Engineer: A tyrosine in the target's tail, third from the end, meets both chains of our antibody Fv. The target is an ArsR family transcriptional regulator from Pseudomonadota.

Target sequence: MKNIENLYKSASKAETKLKSLANSNRLMLLCLLQDAPKDVSSLVTASGLSQSVVSQHLAKLKEADVVTADKEGKSIIYKITDPVTLSILSSLYLAYCYPN

Starting antibody: VH: EVKLEESGGGLVQPGGSMKLSCVASGFTSKPRNMNWVRQSPEKGLDWVAEILTFAVLTVTHYAESVKGRFTISRDDSKNSVYLQMNNLRPEDTGIYYCTPRKYYFEYWGQGTLVTVSA VL: DVVMTQTPLSLPVSLGDQASISCRSSQSLLNKQGDTILHWFLQKPGQSPKLLIYKVSNRASGVPERFSGSGSGTDFTLKISRVEAEDLGVYFCSQAAQIPFTFGGGTKLEIK

The predicted pose of the binder on its target:
Amino acid sequence: MKNIENLYKSASKAETKLKSLANSNRLMLLCLLQDAPKDVSSLVTASGLSQSVVSQHLAKLKEADVVTADKEGKSIIYKITDPVTLSILSSLYLAYCYPN
Amino acid sequence: EVKLEESGGGLVQPGGSMKLSCVASGFTSKPRNMNWVRQSPEKGLDWVAEILTFAVLTVTHYAESVKGRFTISRDDSKNSVYLQMNNLRPEDTGIYYCTPRKYYFEYWGQGTLVTVSA
Amino acid sequence: DVVMTQTPLSLPVSLGDQASISCRSSQSLLNKQGDTILHWFLQKPGQSPKLLIYKVSNRASGVPERFSGSGSGTDFTLKISRVEAEDLGVYFCSQAAQIPFTFGGGTKLEIK
């Protein structure tokens, strides 16, 4: 009983993490952030998404502890800080993008 | 602005070893795929090895002709890529270029000449 | 392995002529995204290769409009509408759709 209950608790945490990543725009922004930390304007330029869409997705990723936002000068710089997210991105990249 | 500088080439006897280095600068984002491509009159352009890094992933691939003898590695803190070449053969002679790849080998350095001759 | 075959090996032209270079692959060059990963490079004497055309028909930055790429399946063509002296050198096609990445044998463009 306790082993099954602990499995469901872990599965619920995993579900929450996976749901935070389950969006094509958020996955694209994460790939761009994996290449280098970036501010919103850089992500807008690189993604072609509107600033409001980029900001909304970054807020969701920050709330899910996938990214951190740090002030550097006048800019707010986002970077991926979640090792689980990096592992998932690596698997998806290998499956769908590599070798190109 | 983008610069790739290969070094470490020279004359070496068959069976010898040599390590090539490449310093990459001027990129706004770290290249995921770094490659060595060589060129000789006999073989033309000849892909040698690739190292991919992405998130936690590191993957290496080698041309069959160099597998087991060459090792590609990178040190992102130094913006550098390396090619350790062991048990060198005369057919390994050529100009070795370091080049990043996305879809294509867009940026090429000047190359470093490797000559394997008795 | 994907074999890339270029013709001709040598292409003598007069300035102002149109030039056409063929590249054939032994296999499809489609990647997982449905793009055709066929590229063209120019190597001028004493220089490193330089990208001209990527993904069949897209000109790289700074490449003049007189260069165009076309093709589908396994047959590809690079055209130069009006050859200029600065276009001299060896042209290579390449594929990066699958490992090992491979190159054509080259076509030397030279003035008569």

Analyst: That is Y98, just past the helix carrying S90 and Y93. Numbering is sequential along each chain; antibody residues are marked heavy or light, and the rest are the target's. All structures and effects here are computed, not measured. Each trial is compared with the baseline, the best design so far.

Engineer: Does heavy N33M with heavy L52Y hold the target more firmly than the starting design?

Analyst: No, far less firmly, by prediction. Heavy N33 in CDR-H1 only grazes Y93 and Y98, while heavy L52 in CDR-H2 rests against both. The variant has no reliable pose, so crowding by the larger side chains is only a guess.

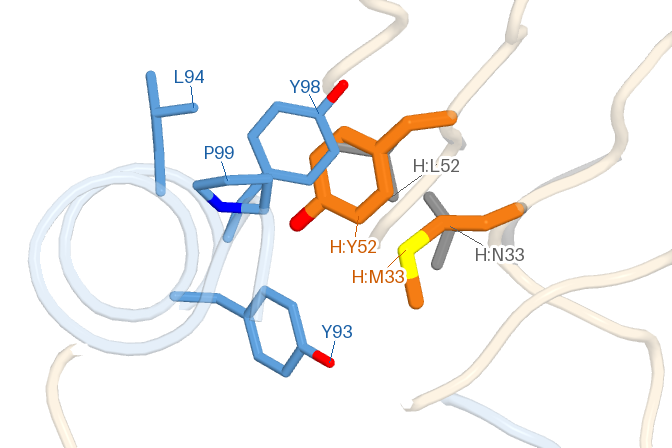
Heavy N33M and L52Y near Y93 and Y98, with old side chains gray, new ones orange and target residues blue. The close-ups each come from a single predicted structure, whose polar contacts are dashed; only those that persist from model to model count as bonds in the text.

Engineer: Does heavy R32L with heavy V56H bind more tightly?

Analyst: No, predicted binding is essentially unchanged. In CDR-H1, heavy L32 keeps contact with Y93 but gives up arginine's salt bridge to D35 and hydrogen bond to the C31 backbone. In CDR-H2, heavy H56 retains valine's contacts while reaching P83 and hydrogen bonding to S87. Gains may offset losses.

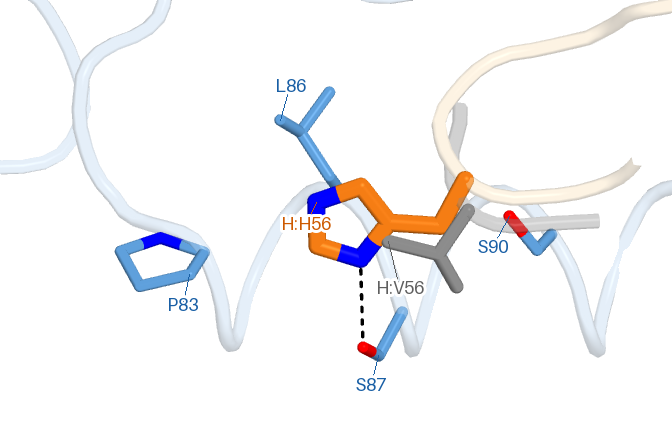
Heavy V56H beside P83, L86, S87 and S90.

Engineer: Is heavy R32D with heavy L52V likely to hurt the interaction?

Analyst: No, it is expected to stay about the same. The D35 salt bridge goes, but heavy D32 still touches Y93, and the smaller heavy V52 still meets both tyrosines. This baseline seems able to spare that bridge.

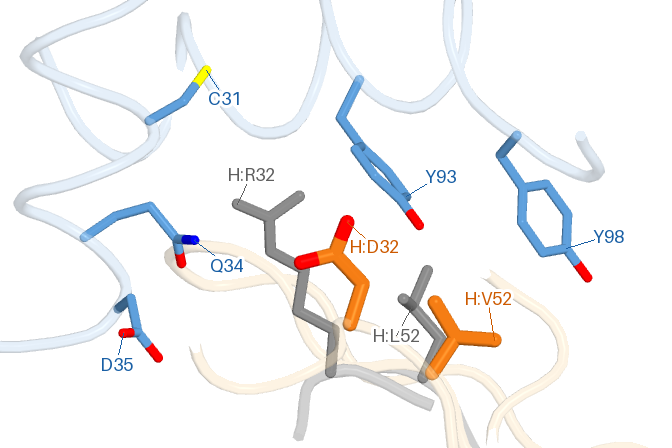
Heavy R32D and L52V with D35, Y93 and Y98.

Engineer: Do heavy F54W and heavy R101Y give a firmer hold?

Analyst: Yes, the modelled hold is firmer, and this pair joins the baseline. In CDR-H2, heavy W54 lies against C31, Q34, L89 and Y93 as phenylalanine does. It loses the S90 contacts but hydrogen bonds to D35, which its indole NH makes possible. In CDR-H3, heavy Y101 trades arginine's bond to the P99 backbone for packing against N100. This trial cannot divide the credit.

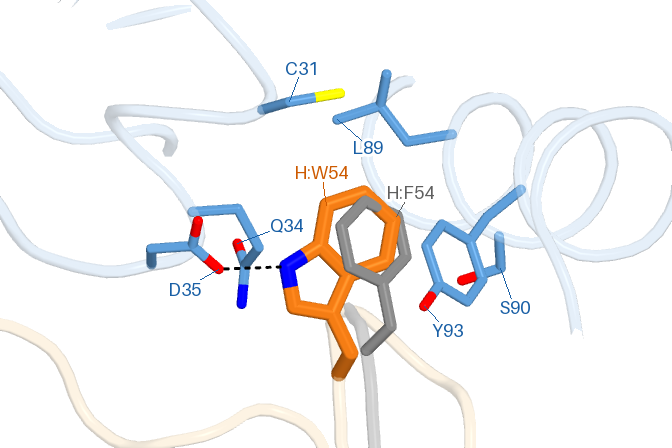
Heavy F54W among C31, Q34, D35, L89 and Y93.

Engineer: Does light A96S tighten binding?

Analyst: No, computed binding is weaker. This CDR-L3 position hydrogen bonds to N100 through its backbone either way, so the hydroxyl adds no contact. Nearby light I99 loses touch with P99, possibly reflecting a small loop shift.

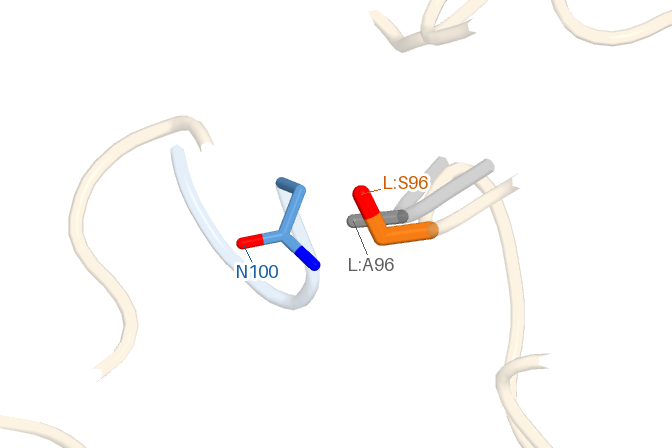
Light A96S next to N100.

Engineer: Would heavy W54Y with light F101V hurt?

Analyst: Yes, the prediction says so. Heavy Y54 regains S90 but loses C31 and the D35 hydrogen bond. Light F101 in CDR-L3 only brushes N100, and valine has no lasting target contact. Either change could be responsible.

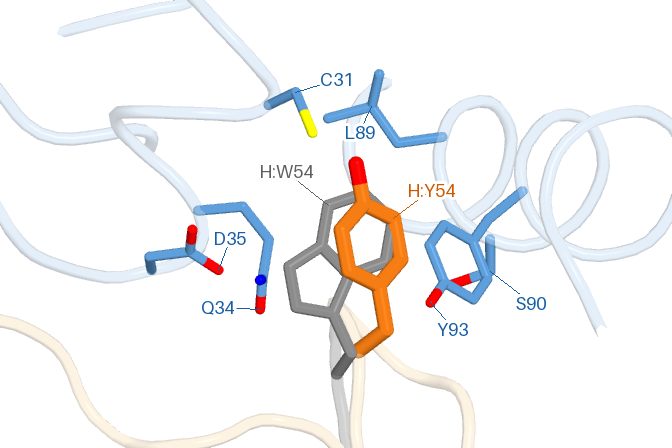
Heavy W54Y with C31, D35, S90 and Y93.

Engineer: Is the target held more firmly with heavy V56G and heavy L57I?

Analyst: No, the predicted hold is far weaker. In the baseline, heavy V56 covers L86 and S87, and heavy L57 covers S90 and L94, along one helix. The variant yields no dependable pose. Glycine removes a side chain and adds flexibility, which might unsettle CDR-H2, but isoleucine may contribute too.

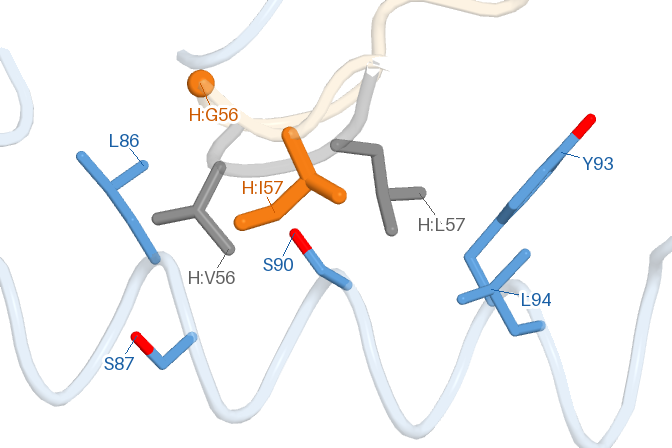
Heavy V56G and L57I along L86, S87, S90 and L94.

Engineer: Does heavy R32V alone bind more tightly?

Analyst: No, binding is modelled as weaker. Valine loses the D35 salt bridge and hardly reaches Y93, and heavy S29 and heavy W54 also let go of D35. The earlier replacements keep their Y93 contact and come with other changes, before the tryptophan is present, which may explain their milder outcomes.

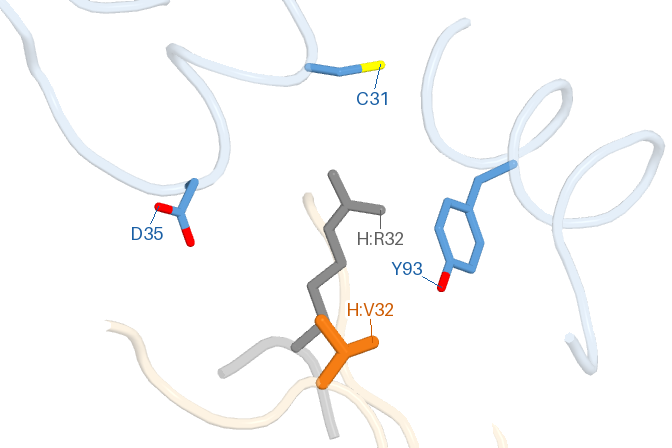
Heavy R32V near C31, D35 and Y93.

Engineer: Is heavy Y101N likely to do harm?

Analyst: No, the computed interaction stays about level. Asparagine scarcely touches N100, but heavy Y103 gains a backbone hydrogen bond to it. The ring at heavy 101 appears dispensable, though the baseline keeps it.

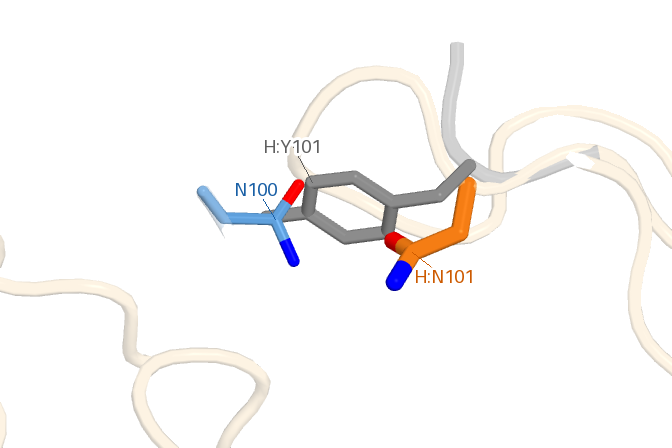
Heavy Y101N beside N100.

Engineer: Does heavy L57I by itself make the hold firmer?

Analyst: No, it is predicted to loosen it. Isoleucine meets S90 and L94 just as leucine does, but heavy W54 loses its D35 bond and heavy R32 leaves Y93, despite new CDR-H1 hydrogen bonds around D35. Branching nearer the backbone may shift the loop. The loss is smaller than with heavy V56G included, suggesting the glycine does additional harm.

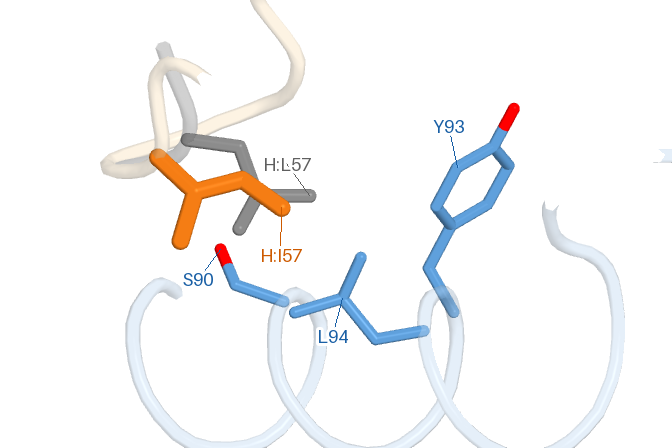
Heavy L57I against S90, Y93 and L94.

Engineer: Does heavy V56L bind more tightly?

Analyst: Yes, predicted binding is tighter, and the change enters the baseline. Leucine keeps valine's packing against L86 and S87 and its backbone bond to S90. Heavy L57 now reaches Y93, while heavy A55 leaves L86. The longer hydrophobic side chain may fit the helix better, though the contacts differ too little to be sure.

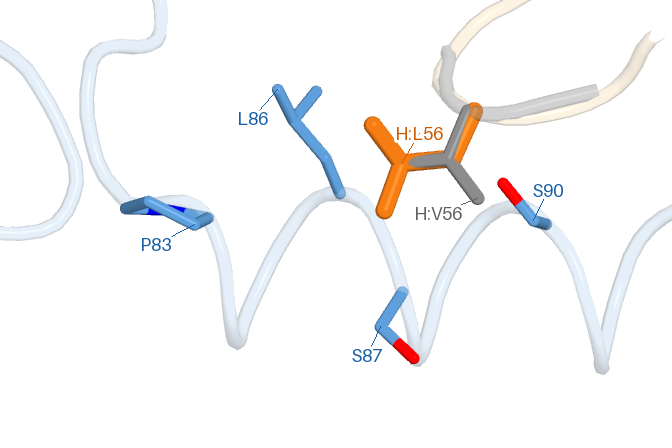
Heavy V56L beside P83, L86, S87 and S90.

Engineer: Would heavy W54R with heavy Y101T hurt?

Analyst: Yes, the expected damage is large. The baseline has heavy W54 nestled between helices and heavy Y101 against N100; the variant has no trustworthy pose. Since heavy 101 tolerates asparagine, I suspect the arginine, a flexible charge replacing a broad ring, but this pair does not isolate it.

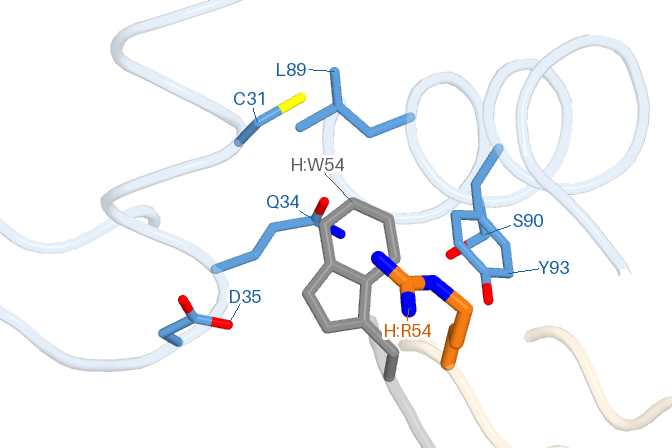
Heavy W54R among C31, Q34, D35, L89 and Y93.

Engineer: Does going back with heavy W54F give a firmer hold?

Analyst: No, the modelled hold is less firm. Phenylalanine touches the same C31, Q34, L89 and Y93 but cannot hydrogen bond to D35. Heavy L57 also leaves Y93, and light I99 leaves Y98 and P99. This single change shows tryptophan is preferred here, plausibly for both its size and its NH.

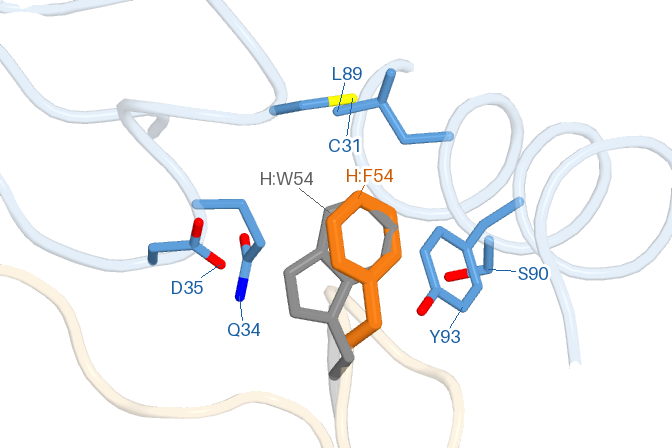
Heavy W54F with C31, Q34, D35, L89 and Y93.

Engineer: Do heavy R32F and heavy Y101K tighten binding?

Analyst: No, computed binding is much weaker. Heavy F32 rests against D35 without a salt bridge and loses Y93, while heavy W54 loses its D35 bond. Heavy K101 swaps N100 packing for a bond to the P99 backbone. The disruption around D35 resembles that with heavy R32V, but lysine may share the blame.

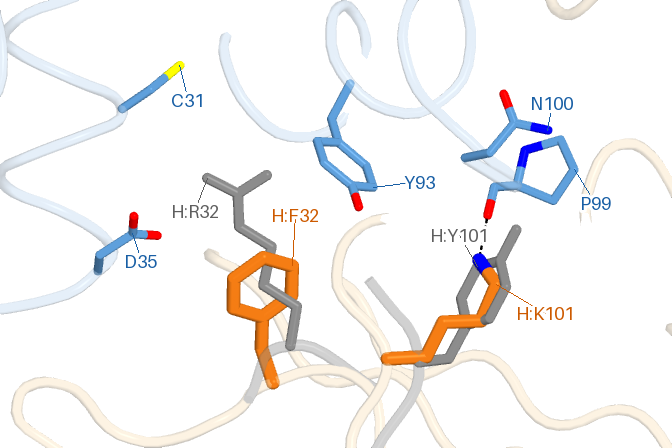
Heavy R32F and Y101K with D35, Y93, P99 and N100.

Engineer: Is heavy Y101R with light Q33N likely to hurt?

Analyst: Yes, that is the prediction. Heavy R101 hydrogen bonds to N100 and the P99 backbone, but light N31 loses its bond to the N100 backbone. In CDR-L1, the shorter light N33 no longer makes glutamine's bond to the Y96 backbone. The two effects cannot be separated.

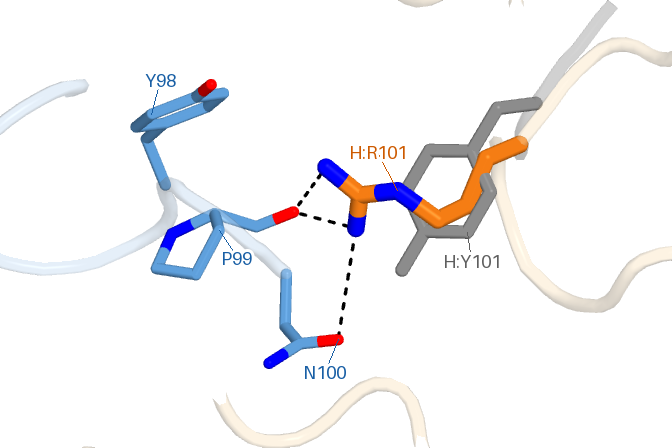
Heavy Y101R near Y98, P99 and N100.

Engineer: Which design comes out best?

Analyst: The one carrying heavy F54W, V56L and R101Y. It is predicted to bind far better than the start, with moderate confidence in the interface.

Final antibody: VH: EVKLEESGGGLVQPGGSMKLSCVASGFTSKPRNMNWVRQSPEKGLDWVAEILTWALLTVTHYAESVKGRFTISRDDSKNSVYLQMNNLRPEDTGIYYCTPYKYYFEYWGQGTLVTVSA VL: DVVMTQTPLSLPVSLGDQASISCRSSQSLLNKQGDTILHWFLQKPGQSPKLLIYKVSNRASGVPERFSGSGSGTDFTLKISRVEAEDLGVYFCSQAAQIPFTFGGGTKLEIK

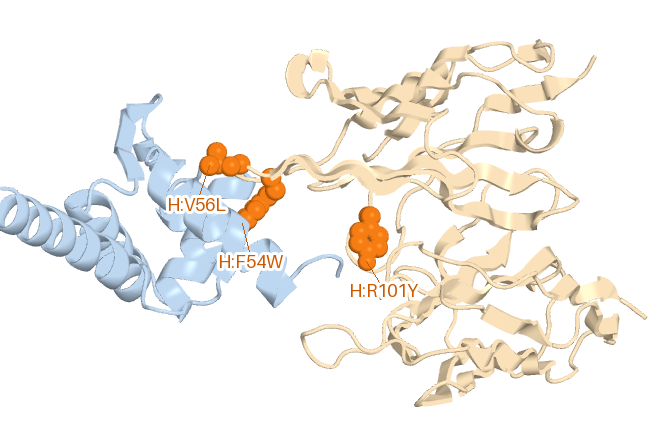
The final complex, with the target pale blue, the antibody pale orange and changed side chains as orange spheres.

Engineer: What does this target want from a binder?

Analyst: The predictions favor tryptophan at heavy 54, filling the patch of C31, Q34, L89 and Y93 while bonding to D35, with arginine at heavy 32 alongside it. They favor leucines at heavy 56 and 57 along the helix from L86 to L94. At the tail, heavy E50, L52 and H61 meet Y98, light K32 and Q33 bond to the backbone, and light N31 and A96 hold N100, though most of these are not tested singly. Heavy 101 accepts tyrosine or asparagine.

With the tryptophan in place, the predictions argue against phenylalanine replacing it, valine at heavy 32, isoleucine at heavy 57 and serine at light 96. Glycine at heavy 56, arginine at heavy 54 and added bulk at heavy 33 and 52 also look risky, although that evidence comes only from paired changes.